The target is a 4Fe-4S ferredoxin-type domain-containing protein: MKYPVINEEWCKGCGICVAVCPKQVLRVSPTKINKRGLNVAEAQAPEKCIGCRLCETVCPDFAITIVEG

The starting binder is an antibody Fv: VH: QVQLQQSGPRLVRPSQTLSLTCAISGDSVTRGVTSYSWIRQSPSRGLEWLGRTFPQYPDDNDYAVSVKSRITVNPDTSRNQFTLQLNSVTPEDTALYYCAREVWAVGRREYPESYYWGQGTLVTVSS VL: QSALTQPASVSGSPGQSITISCTGTSSNIGAYNNVNWYQQHPDKAPKVLLYEVSRRQSGVSSRFSGSKSGNTASLTISGLQAEDQADYHCSSSGIDGRRVFGGGTKLTVL

The two are predicted to dock like this:
Amino acid sequence: MKYPVINEEWCKGCGICVAVCPKQVLRVSPTKINKRGLNVAEAQAPEKCIGCRLCETVCPDFAITIVEG
Amino acid sequence: QVQLQQSGPRLVRPSQTLSLTCAISGDSVTRGVTSYSWIRQSPSRGLEWLGRTFPQYPDDNDYAVSVKSRITVNPDTSRNQFTLQLNSVTPEDTALYYCAREVWAVGRREYPESYYWGQGTLVTVSS
Amino acid sequence: QSALTQPASVSGSPGQSITISCTGTSSNIGAYNNVNWYQQHPDKAPKVLLYEVSRRQSGVSSRFSGSKSGNTASLTISGLQAEDQADYHCSSSGIDGRRVFGGGTKLTVL
Repeated sequence: MKYPVINEEWCKGCGICVAVCPKQVLRVSPTKINKRGLNVAEAQAPEKCIGCRLCETVCPDFAITIVEG
Repeated sequence: QVQLQQSGPRLVRPSQTLSLTCAISGDSVTRGVTSYSWIRQSPSRGLEWLGRTFPQYPDDNDYAVSVKSRITVNPDTSRNQFTLQLNSVTPEDTALYYCAREVWAVGRREYPESYYWGQGTLVTVSS
Repeated sequence: QSALTQPASVSGSPGQSITISCTGTSSNIGAYNNVNWYQQHPDKAPKVLLYEVSRRQSGVSSRFSGSKSGNTASLTISGLQAEDQADYHCSSSGIDGRRVFGGGTKLTVL
């Protein structure tokens, strides 16, 4: 099973990864805030991930990695 | 230029399986992160999305709740096409059926030809 | 199955601008920018005009523009022409990845 993992301290919450995900796995969290005070991306439906790595490719912060569980 | 060409029967009897094929020309069915969908249109329901397949990820199909117990969408990469199977049809499945292609790519504005539809196949379900 | 709400019909005269609305929910249009607009002439397949709310498909005139606010997406056609007379559909998908369509809007060019 492949799914995205977010480095919350690197993420600036830009939402580009949310826009490119064909399975709508990701969102910018309305509640999860990093130490810089920024809302961060999170995997709301990691079980739907198809492992395409589009989110990983687009992230300007290098904050998303597709891992294998 | 990408084109989608549909084929399949126009008449299906109740309780039988409706099978349709959509062939892609001008690009590979496995190119990039691409999804292929079936949509139908009837006067009573309007446009209704039925389901989709991702040919590079064929175990991750999505189906509409209304048909998920009866539907299968399969890629056929060797023939550069994909198919619809809808089991146990009733007259309520009478509709104009379309196939469609969507490209999921980084920088989607650089791919303005992301969405293509086939010409449509009218399928009548009756005795 | 969540339906998107469109007006049944709109009309306008040549040269005018018109707007067609498409209202969904906070779980589809409100949450995601995967709103598409389609034009359908009689006896033809729908053609994609816009995707991702406002991005034009290749070959689509800049007279077609799109936006969204909250749970409502809008298609605007400026400089209305006779060939714009057609049915217009919207679609969106929500968290579950299932695409839903609006009921369609018949545009009459007077």

The site centres on target P22, K23 and Q24, beside a nonpolar patch at I50, C52 and L54. The heavy chain covers P22, K23 and the patch, while the light chain hydrogen-bonds to target Q24, Q44 and K48.

Numbering is sequential along each chain, and binder residues are marked heavy or light. All structures and effects on binding are a model's presumably reasonable guesses, not measurements.

## Mutant 1: CDR-L1

Light Y32D and N34S replace a tyrosine touching target V18, Q24 and Q44, and an asparagine grazing Q24. The sequence is predicted to bind about as tightly as the start, which remains the current lead. The aspartate only brushes target Q24, so the tyrosine's contacts seem dispensable here.

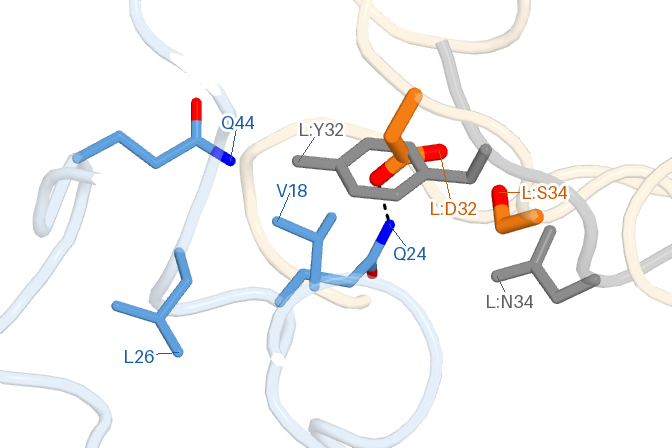
Light Y32D and N34S (old side chains gray, new orange) near target V18, Q24 and Q44 (blue). Each close-up shows one of several predicted models, with close polar atoms joined by dashes; the description keeps to bonds found in a majority of the models.

## Mutant 2: CDR-H2 and CDR-L3

Heavy R52I accompanies light G94E, I95E and G97H. The first three positions hydrogen-bond to target P22, Q24 and K48 respectively, and the last skims Q24. Per the model, the set probably lowers affinity. No reliable pose emerges, so contacts cannot explain why.

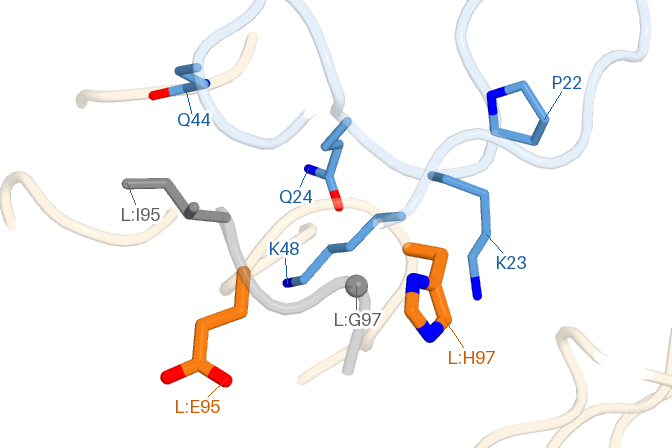
Light G97H and I95E, laid onto the earlier pose, near target K23, Q24 and K48.

## Mutant 3: light 34 and 93

Light N34G and S93A alter a faint contact and a backbone hydrogen bond, both with target Q24. Predicted affinity holds. Light 93 and G94 both lose their bonds to that glutamine, suggesting these contribute little.

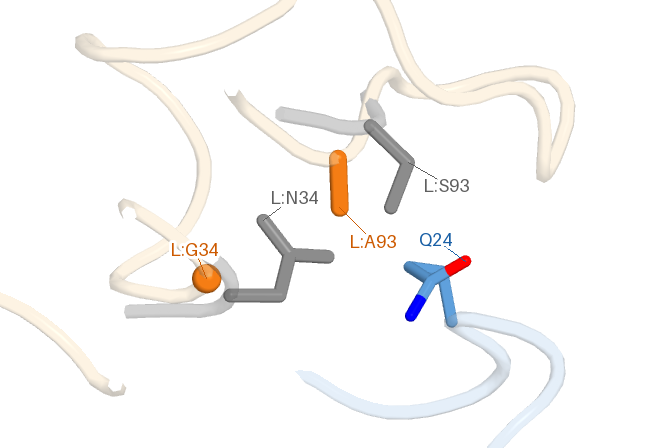
Light S93A and N34G beside target Q24.

## Mutant 4: heavy 109

Heavy R109G removes an arginine with no stable target contact. The sequence is expected to bind with much the same tightness. The glycine and heavy R108 bond to the backbones of target V58 and T57 respectively, but glycine's flexibility may offset this. The substitution is not kept.

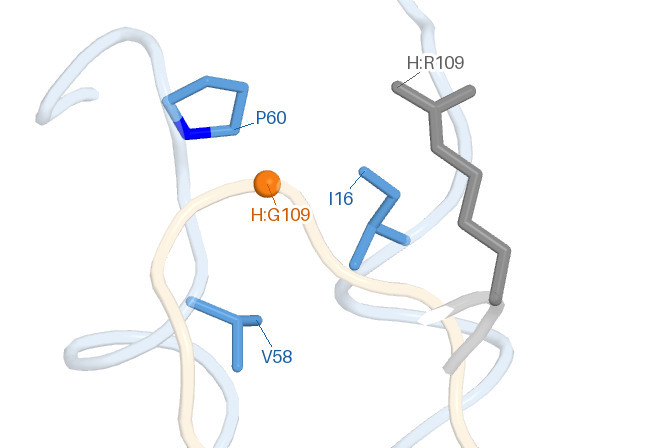
Heavy R109G near target I16, V58 and P60, with the old binder laid onto the new pose.

## Mutant 5: heavy 60 and light 94

Heavy D60E changes a residue touching target K23 and I50, and light G94D one bonded to target Q24. Per the model, the pair probably leaves affinity unaltered. The glutamate preserves the old contacts, while a new bond from light N34 to target A19 may compensate for the faded Q24 contact.

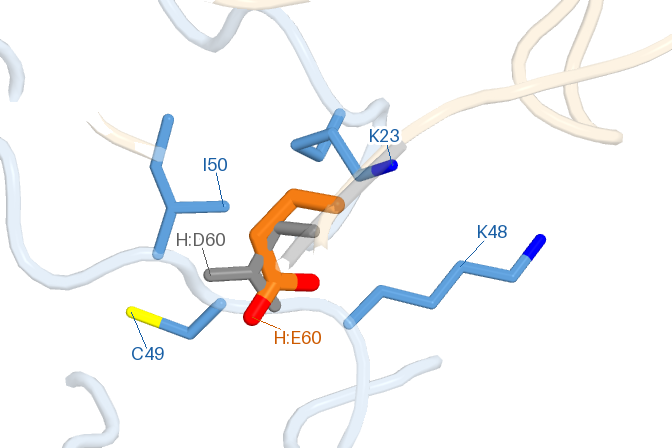
Heavy D60E near target K23, K48 and I50.

## Mutant 6: heavy 54

Heavy F54E replaces a ring resting against target P22, K23 and I50. As a result, predicted affinity falls sharply. The pose becomes uncertain, plausibly because a carboxylate cannot replace the ring's nonpolar packing, even beside a lysine.

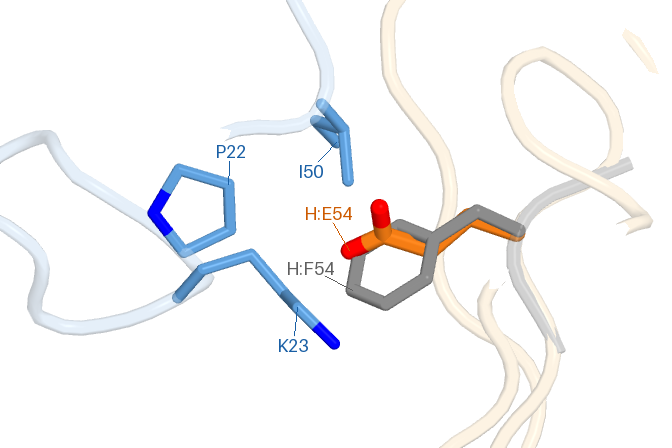
Heavy F54E, laid onto the earlier pose, near target P22, K23 and I50.

## Mutant 7: light 98

Light R98I changes an arginine with no lasting target contact. The sequence is predicted to bind more tightly and becomes the current lead. The isoleucine makes no stable contact either, but light I95 now meets target A45, so the effect may come indirectly through loop shape.

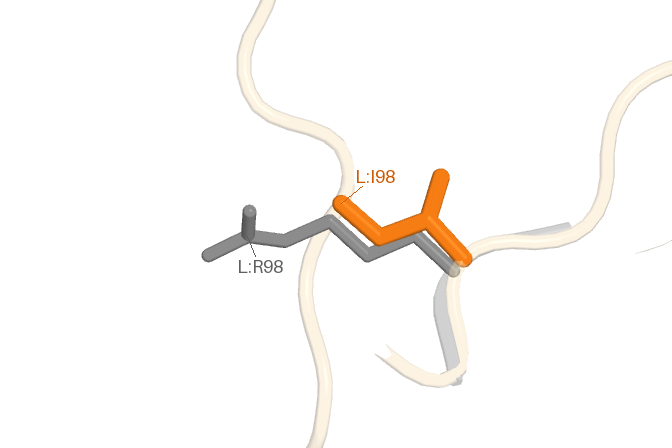
Light R98I, with no target residue close enough to draw.

## Mutant 8: heavy 54 and 109

Heavy F54Y adds a hydroxyl to the ring over target P22, K23 and I50, and heavy R109G removes the unengaged arginine. Per the model, the pair probably reduces affinity. The tyrosine bonds to the backbone of target P22 but leaves I50, and heavy R52 and W104 lose their P22 contacts. Since heavy R109G is neutral in the starting design, the hydroxyl is the likelier cause.

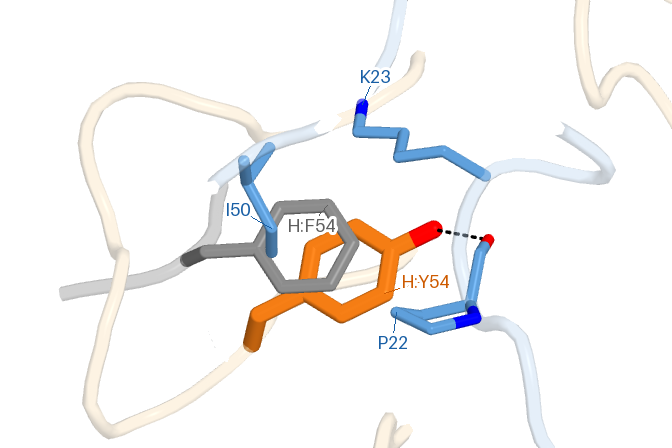
Heavy F54Y against target P22, K23 and I50.

## Mutant 9: heavy 54

Heavy F54Q trades the same ring for an uncharged amide. Computed affinity drops steeply. The binder adopts a different pose, with the glutamine against target P30. This suggests that losing the ring is costly even without adding charge.

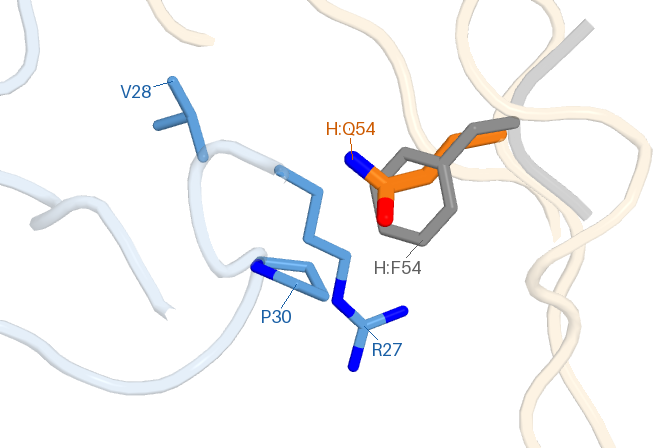
Heavy F54Q near target R27, V28 and P30, with the old binder laid onto the new pose.

## Mutant 10: CDR-H2 and light 93

Heavy F54N, D60K and N61R alter residues around target K23, and light S93G removes a serine bonded to target Q24. The sequence is predicted to bind far more loosely. No dependable pose is found. Ring loss and positive charges near the target lysine could both contribute.

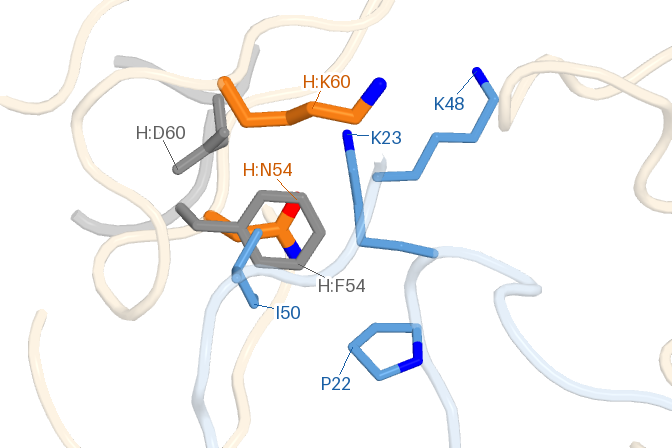
Heavy D60K and F54N, laid onto the earlier pose, near target P22, K23, K48 and I50.

## Mutant 11: light 97

Light G97A adds a methyl where glycine grazes target Q24. Per the model, it probably does not alter affinity, and it is set aside. The alanine settles against target K23 and Q24, perhaps burying too little surface to matter.

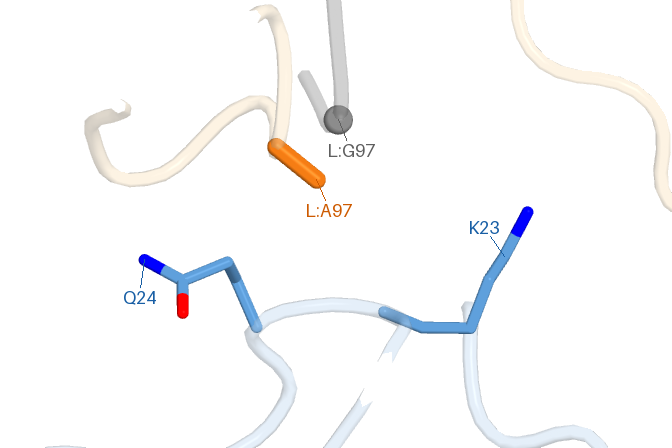
Light G97A beside target K23 and Q24.

## Mutant 12: CDR-L1

Light Y32L replaces the tyrosine touching target Q24 and Q44, and light N33D an unengaged neighbour. Modelled affinity decreases. Leucine still meets target Q24 but cannot bond to Q44, and light G94 and I95 also lose contacts. Mutant 1 tolerates losing this tyrosine, so that alone is an unlikely explanation.

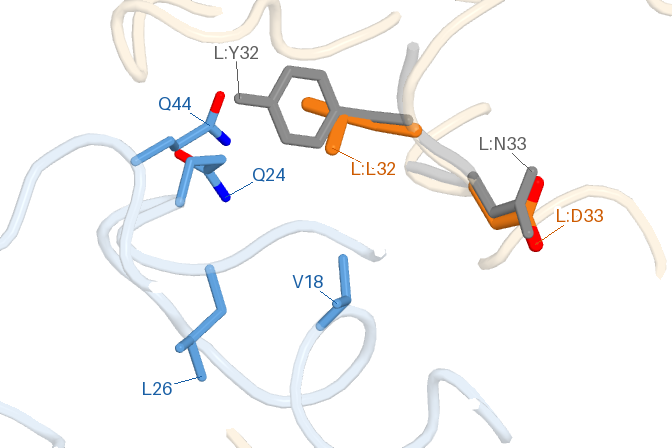
Light Y32L and N33D near target V18, Q24 and Q44.

## Mutant 13: heavy 109 and light 31

Heavy R109G and light A31R change residues lacking stable target contacts. The sequence is expected to bind more loosely. The glycine again bonds to target V58. Light R31 bonds to target Q44 but approaches target R27, and repulsion may outweigh the new bonds.

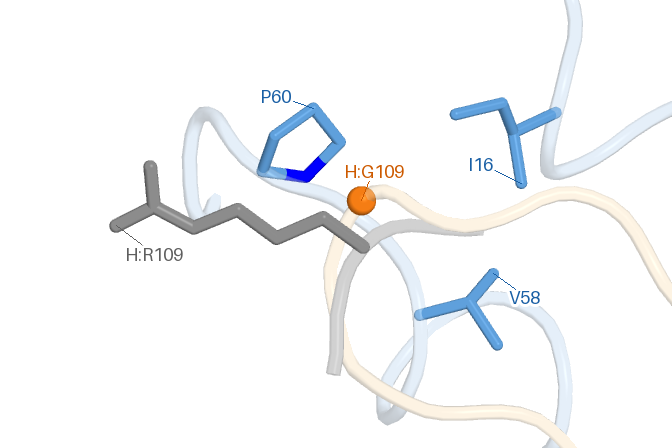
Heavy R109G near target I16, V58 and P60, with the old binder laid onto the new pose.

## Mutant 14: heavy 107 and light 97

Heavy G107S changes an unengaged glycine, and light G97A the one skimming target Q24. Per the model, the pair probably boosts affinity, and both enter the current lead. The alanine meets target K23, and heavy V106 reaches target V58. Because the alanine alone is neutral, the serine appears necessary, perhaps steadying CDR-H3 without engaging the target itself.

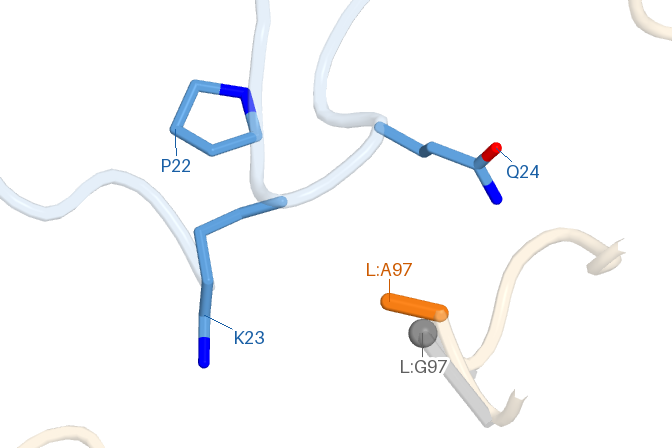
Light G97A near target P22, K23 and Q24.

## Mutant 15: heavy 104

Heavy W104M replaces a tryptophan lying on target C21 and P22. As a result, predicted affinity decreases. Methionine touches target P22 and L54, while heavy V106 loses target V58. A flexible side chain may support this loop less well.

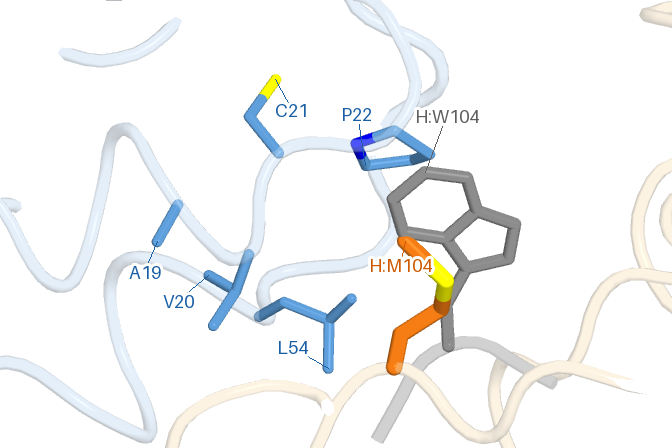
Heavy W104M near target C21, P22 and L54.

## Mutant 16: CDR-H3 and light 57

Heavy W104I, Y111F and E113K accompany light Q57P. Of the old residues, only the tryptophan holds the target, at C21 and P22. The sequence is predicted to bind more tightly and becomes the current lead.

Heavy I104 now rests on target V20 and L54, and heavy F111 covers target I16, A19 and V20. Heavy R108 bonds to the backbone of target E56 and T57. Heavy K113 only brushes target A19, and light P57 has no lasting contact. Burying nonpolar helix surface plausibly explains the gain, with branched isoleucine perhaps fitting more firmly than methionine, but no substitution is isolated.

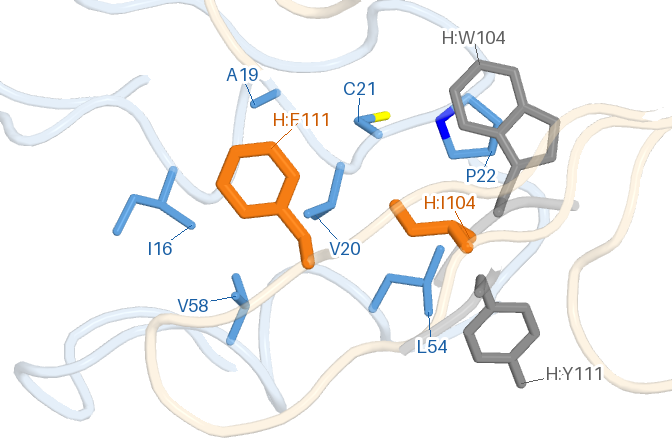
Heavy W104I and Y111F near target I16, A19, V20 and L54.

## What the predictions favor

The best design is mutant 16, predicted to bind far more tightly than the start. It carries heavy W104I, G107S, Y111F and E113K, with light Q57P, G97A and R98I.

Its sequence is: VH: QVQLQQSGPRLVRPSQTLSLTCAISGDSVTRGVTSYSWIRQSPSRGLEWLGRTFPQYPDDNDYAVSVKSRITVNPDTSRNQFTLQLNSVTPEDTALYYCAREVIAVSRREFPKSYYWGQGTLVTVSS VL: QSALTQPASVSGSPGQSITISCTGTSSNIGAYNNVNWYQQHPDKAPKVLLYEVSRRPSGVSSRFSGSKSGNTASLTISGLQAEDQADYHCSSSGIDAIRVFGGGTKLTVL

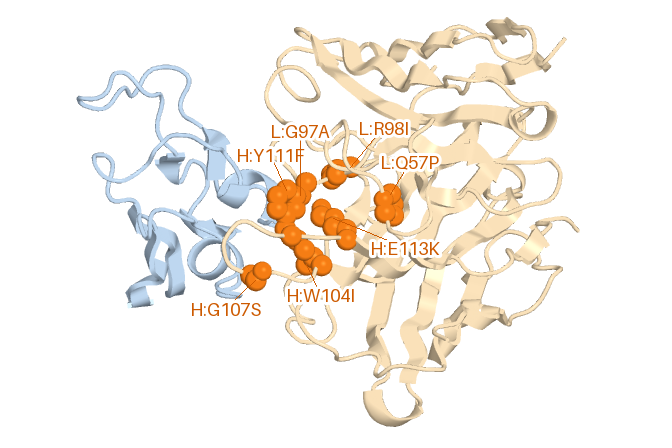
The final complex, with target pale blue, binder pale orange and substituted side chains as orange spheres.

The clearest preference is phenylalanine at heavy 54, against target P22 and K23. Every mutant with a polar, nonaromatic residue there is predicted to bind far more weakly. Around it, heavy V33 and Y57 cover the nonpolar patch, heavy R52 bonds to the backbone of target P22, and acidic heavy D62 pairs with target K23.

The predictions also favor nonpolar side chains at heavy 104, 106 and 111 against the target's helices, although that evidence comes from combined changes. Isoleucine at light 98 and serine at heavy 107, the latter alongside light A97, seem to help indirectly. Several light-chain hydrogen bonds to target Q24 appear expendable.

The predictions argue against methionine at heavy 104 and, more tentatively, against a hydroxyl on the heavy 54 ring or added positive charge near target K23 and R27.